Biochemist: What is the target, and how does the starting design sit on it? The binder is a 66-residue minibinder, and these are the sequences.

Target: ISCGQVTSGLVPCFGYLAAGGPVPPACCNGVRGLNNAAKTTPDRQTACGCLKGILAANTRINLNNANSLPGKCGISIGYKITPNIDCSKIH

Starting design: NYVEREIRKFIKKLRKKYRTKERSKGMLFEIQMDLFEFGVYELKLSEEEAVKYVMLFKKELEKIAQ

Computed backbone of the complex, before any changes:
Amino acid sequence: ISCGQVTSGLVPCFGYLAAGGPVPPACCNGVRGLNNAAKTTPDRQTACGCLKGILAANTRINLNNANSLPGKCGISIGYKITPNIDCSKIH
Amino acid sequence: NYVEREIRKFIKKLRKKYRTKERSKGMLFEIQMDLFEFGVYELKLSEEEAVKYVMLFKKELEKIAQ
């Protein structure tokens, strides 16, 4: 898994991540695709690092919306999305 | 068409904006969000249409972030 894959999968989520509202079906398809692609512990740690870098560089993401998104798509990732994530602890 | 032409003009502005910035893991996300917001707020596209154009120009946006 690469940061390019992570970023591309989240494009349909941009409106929700910035402003909230309904989660488009294409956004949930992207979230599910990324979850399915991150099959190993190293994959999930890599994806975590990508999210961390995105948060560090981008001020337009509402963190409450980002944290609510997996659940709204029926996905559990098991950690809170914050700029301070310790990705080495992701299983 | 008019939308594609305006987007290509905006992508030229994005190349200039990001040319001198330090590369980062979040840079592609920022570039894609800039285009998404341009489509929605300046061109008055629906969010679905704006997403379509971000994906249509994916490779050009990736080059800016490299």

Structural biologist: The target is a non-specific lipid-transfer protein from Gerbera hybrida. Every structure and binding outcome here comes from computation, not experiment.

On binder helix 2, F29 lies among target T7, L10, F14, I54, N58 and I61. Binder Q32, M33 and F36 gather around target F14, while D34 and E37 form salt bridges with target R60. On binder helix 3, V51, V54 and M55 cover target V11. Each design alters the best so far, the template.

Biochemist: What does E47L/V51W do?

Structural biologist: Predicted binding is far weaker, so the template stays. On helix 3, E47 grazes target G15 and V51 rests against target V11 and P12. Tryptophan may be too bulky there, but this design cannot be placed reliably, and neither swap is isolated.

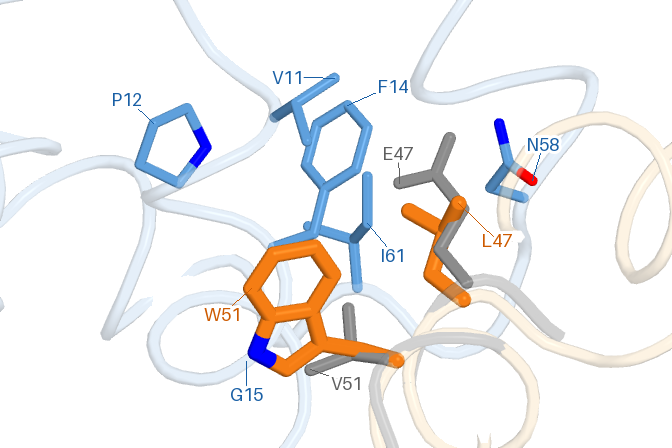
E47L/V51W near target V11, P12 and G15, with the old binder overlaid on the new pose, old side chains gray, new ones orange and target residues blue. Each close-up shows one of several predicted models, with close polar atoms joined by dashes; a bond that most other predictions lack is treated as absent in the text.

Biochemist: And F29A/M33F, on helix 2?

Structural biologist: The modelled interface improves, making this the template. A29 keeps only target I54 from phenylalanine's broad footprint, while F33 retains methionine's contacts with target F14 and R60 and adds I61. The ring may fit better at 33, though either swap could be responsible.

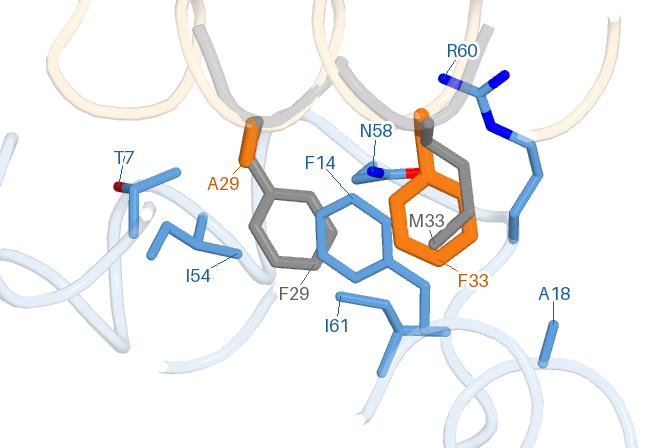
F29A/M33F with target F14, I54, R60 and I61.

Biochemist: What about R8K/K25A?

Structural biologist: Predicted affinity decreases, and both are dropped. Binder position 8, on helix 1, has no lasting target contact with either side chain. Loop residue K25 lies against target C3, whereas alanine only skims target G53.

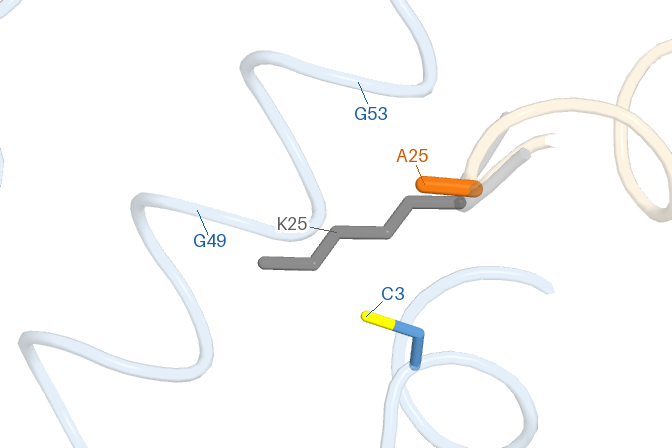
K25A with target C3, G49 and G53.

Biochemist: And K25A alone?

Structural biologist: Predicted binding is probably weaker, so lysine stays. The same contact with target C3 disappears, suggesting that lysine's long side chain supplies useful reach.

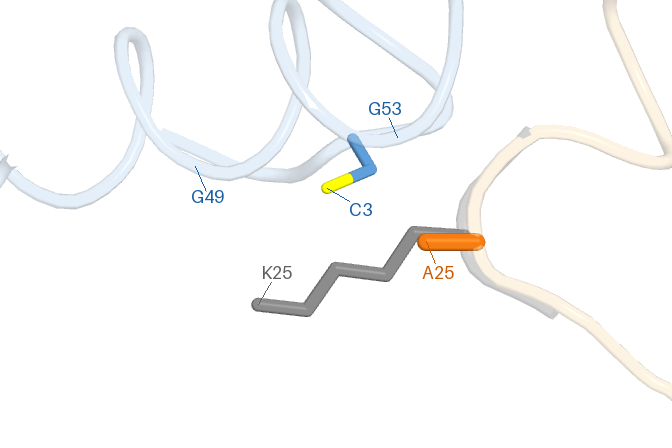
K25A beside target C3, G49 and G53.

Biochemist: What happens with F33D/E37D?

Structural biologist: The pair is expected to reduce affinity greatly and is discarded. On the template's helix 2, F33 touches target F14, R60 and I61, and E37 pairs with that arginine. The new pose is too uncertain to read. Aspartate may put an unwelcome charge against nonpolar surface at 33, and offers less reach than glutamate at 37.

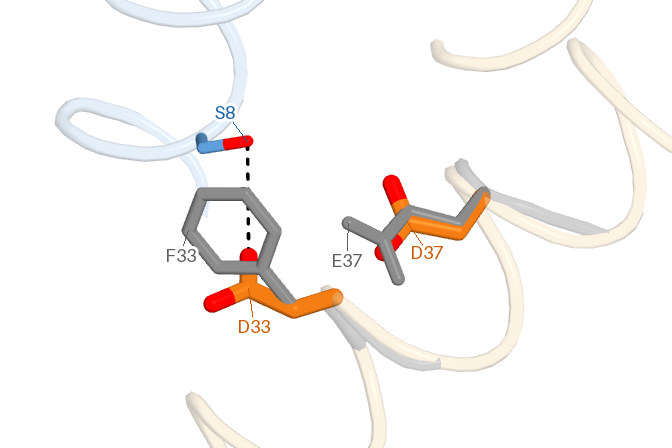
F33D/E37D with target S8, the old binder overlaid on the new pose.

Biochemist: How does G26V fare?

Structural biologist: The modelled interface deteriorates sharply, and glycine is kept. G26, on helix 2, just brushes target G53, I54 and A57; valine presses against the first two. Binder A29, E30 and Y41 gain contacts, but target R60 loses its backbone hydrogen bond with binder E30 and its salt bridge with D34, and binder V51 leaves target P12. The added bulk plausibly shifts the whole binder.

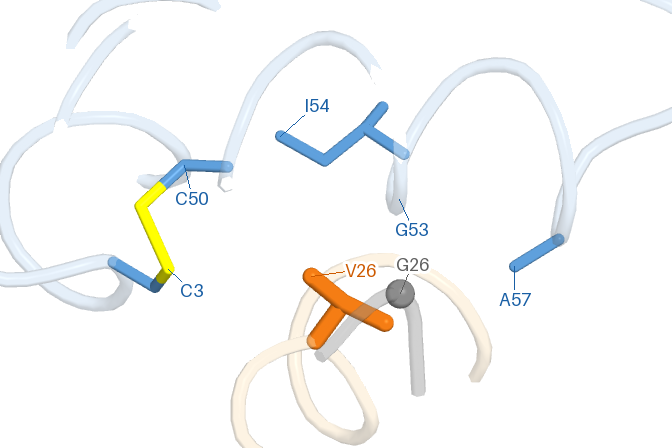
G26V with target G53, I54 and A57.

Biochemist: What comes of F33Y/V51M?

Structural biologist: Predicted affinity decreases steeply, leaving the template unchanged. F33 normally meets target F14, R60 and I61, and V51 meets target V11 and P12, but no dependable pose shows what their replacements do. Tyrosine's hydroxyl might be hard to bury, or methionine might crowd helix 3 against the target.

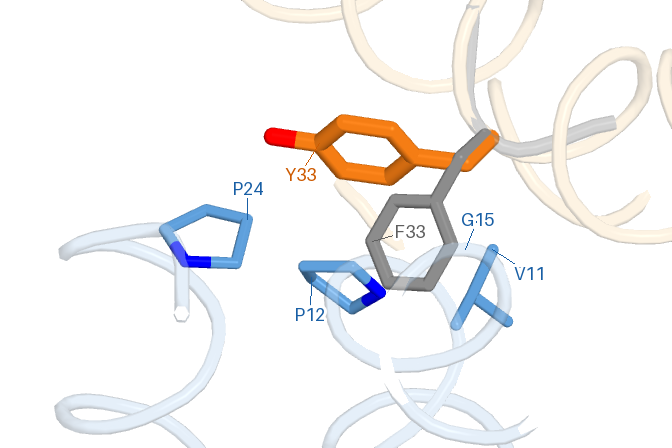
F33Y with target V11, P12 and G15, the old binder overlaid on the new pose.

Biochemist: And F36W/M55F?

Structural biologist: Predicted binding is slightly stronger, and both swaps enter the template. W36 covers target F14 and G15, as phenylalanine does. On helix 3, F55 extends methionine's contact with target V11 to S8 and P12. That wider coverage could explain the gain, although the swaps are not separated.

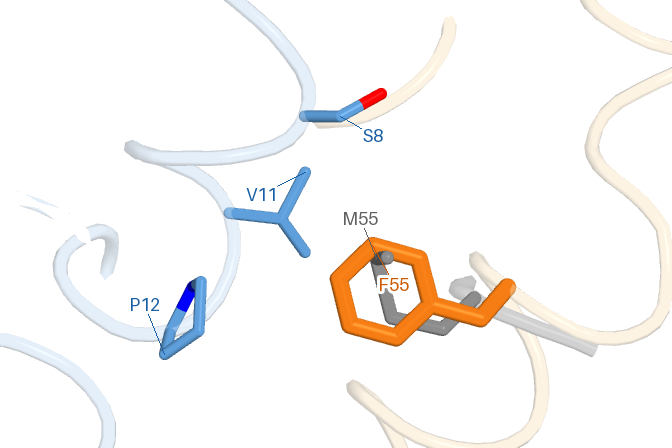
M55F with target S8, V11 and P12.

Biochemist: What does E37W/E47H change?

Structural biologist: Predicted affinity is about the same, so neither is adopted. W37 still lies against target R60 but cannot form the salt bridge, and H47 grazes target G15 just as glutamate does. Binder E30 loses its hydrogen bond to target R60, F33 leaves target A18, and F55 leaves target S8. The contacts do not explain why these losses cost so little.

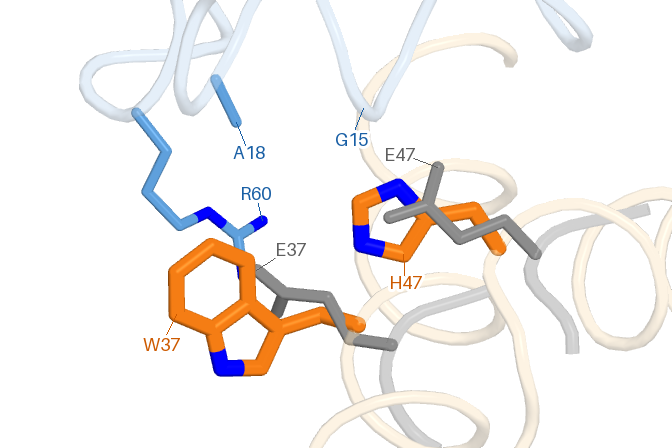
E37W/E47H with target G15, A18 and R60.

Biochemist: How about Q32K/W36F?

Structural biologist: The modelled interface improves slightly, giving a new template. K32 keeps glutamine's contact with target F14 and adds a hydrogen bond to target S8. Position 36 returns to phenylalanine, still on target F14 and G15, while binder L28 draws away from target T7. The new bond may help, but either swap could account for the difference.

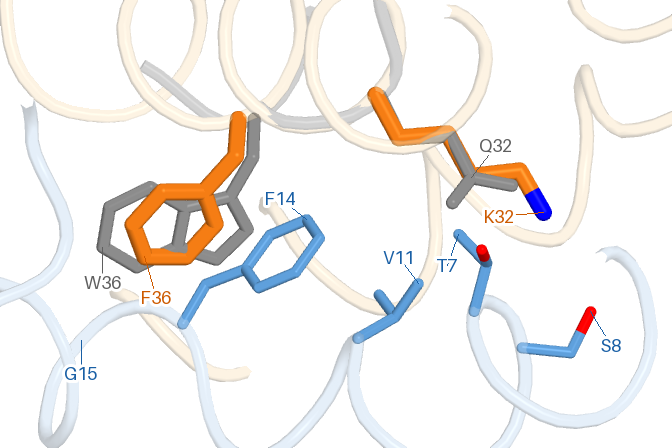
Q32K/W36F with target S8, F14 and G15.

Biochemist: What is the effect of S24F/L28G?

Structural biologist: It is predicted to diminish binding and is set aside. In the loop, F24 settles against target A57, which serine only skims. On helix 2, L28 lightly touches target G4 and T7, and glycine brushes T7 alone. Binder K25 gains target G53, and A29 and K32 gain target T7, but K32 loses its hydrogen bond to target S8. Glycine's flexibility may also destabilize the helix.

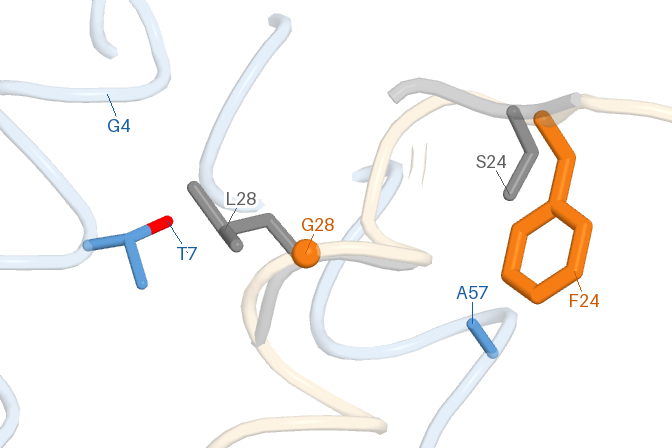
S24F/L28G with target G4, T7 and A57.

Biochemist: And K32L?

Structural biologist: Predicted affinity increases, and leucine joins the template. It gives up lysine's hydrogen bond to target S8 but stays against target F14, and binder L28 regains target T7. A nonpolar side chain probably suits this aromatic neighbor better, since partly burying a charge can cost more than one hydrogen bond repays.

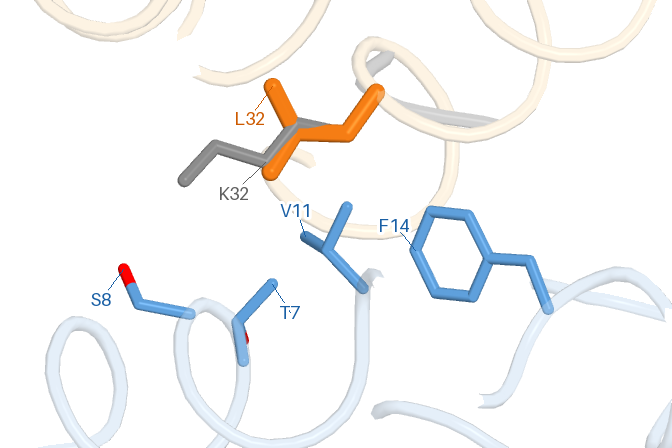
K32L with target T7, S8 and F14.

Biochemist: What does F33E do?

Structural biologist: Predicted binding is much weaker, so phenylalanine remains. The template's ring contacts target F14, A18, R60 and I61, whereas the glutamate design has no trustworthy pose. Although arginine is nearby, this site seems to need nonpolar packing more than an opposite charge, consistent with the earlier aspartate design.

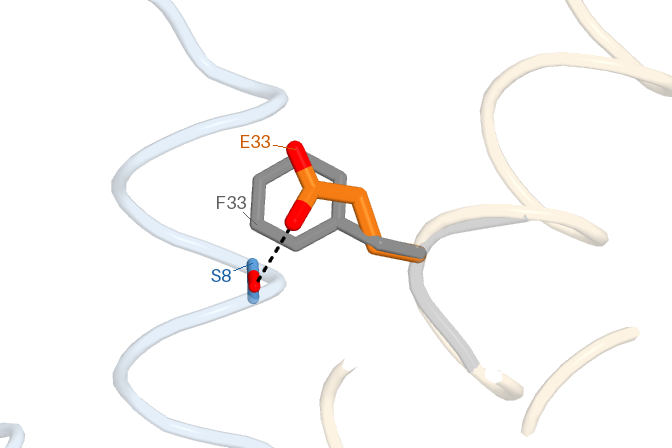
F33E with target S8, the old binder overlaid on the new pose.

Biochemist: How does A29F/F36W compare?

Structural biologist: Expected affinity hardly changes, and the template stands. F29 spreads from alanine's target I54 to T7, L10, F14, N58 and I61, while W36 keeps target F14 and G15. Binder E30 gains target A57 and L32 gains target T7, but E30 loses its hydrogen bond to target R60, and F33 loses target A18 and I61. The rings at 29 and 33 may compete for space, cancelling any benefit.

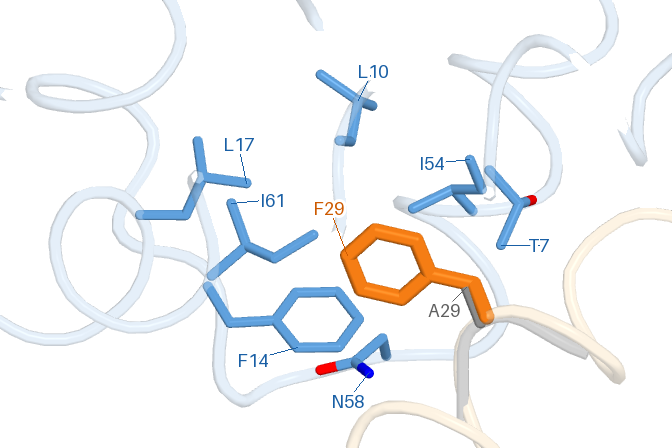
A29F with target T7, L10, F14, I54, N58 and I61.

Biochemist: And E37W alone?

Structural biologist: Predicted binding stays about level, so glutamate is retained. Tryptophan loses the salt bridge but still lies against target R60 and reaches A18. Binder E30 again loses its hydrogen bond, F33 leaves target I61, and F55 leaves target S8. Packing by the large ring may offset those losses.

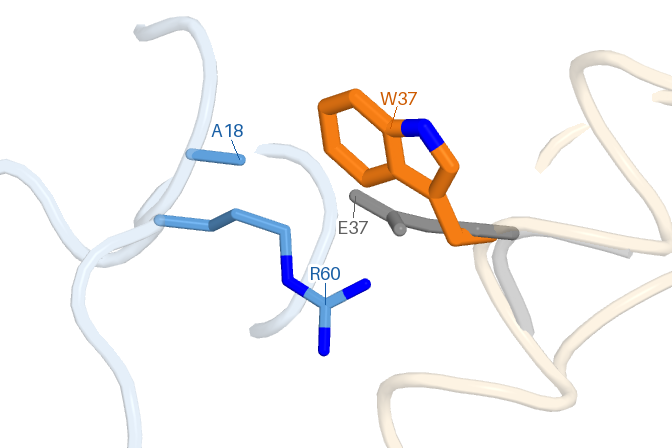
E37W with target A18 and R60.

Biochemist: Which design is best overall?

Structural biologist: The one carrying F29A/Q32L/M33F/M55F relative to the start. Its predicted binding is far stronger, and its interface is modelled with confidence.

Final design: NYVEREIRKFIKKLRKKYRTKERSKGMLAEILFDLFEFGVYELKLSEEEAVKYVFLFKKELEKIAQ

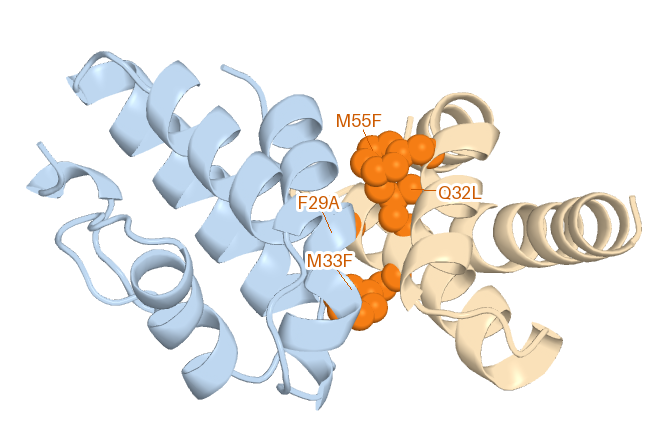
The final complex, with the target pale blue, the binder pale orange and side chains that differ from the start as orange spheres.

Biochemist: So what does this target want from a binder?

Structural biologist: The predictions favor a nonpolar cluster around target F14: leucine at binder position 32, phenylalanine at 33, and either phenylalanine or tryptophan at 36. Alanine appears sufficient at 29. On helix 3, V51, V54 and F55 cover target V11, with F55 and K58 reaching target S8. At the edges, binder K25 meets target C3, L28 meets target T7, and E30, D34 and E37 hold target R60, although tryptophan is tolerated at 37.

They disfavor negative charge at 33, valine's bulk in place of G26 and, probably, shortening K25. Larger residues at 51, tyrosine at 33 and glycine at 28 also deserve caution, though each appears only alongside another swap.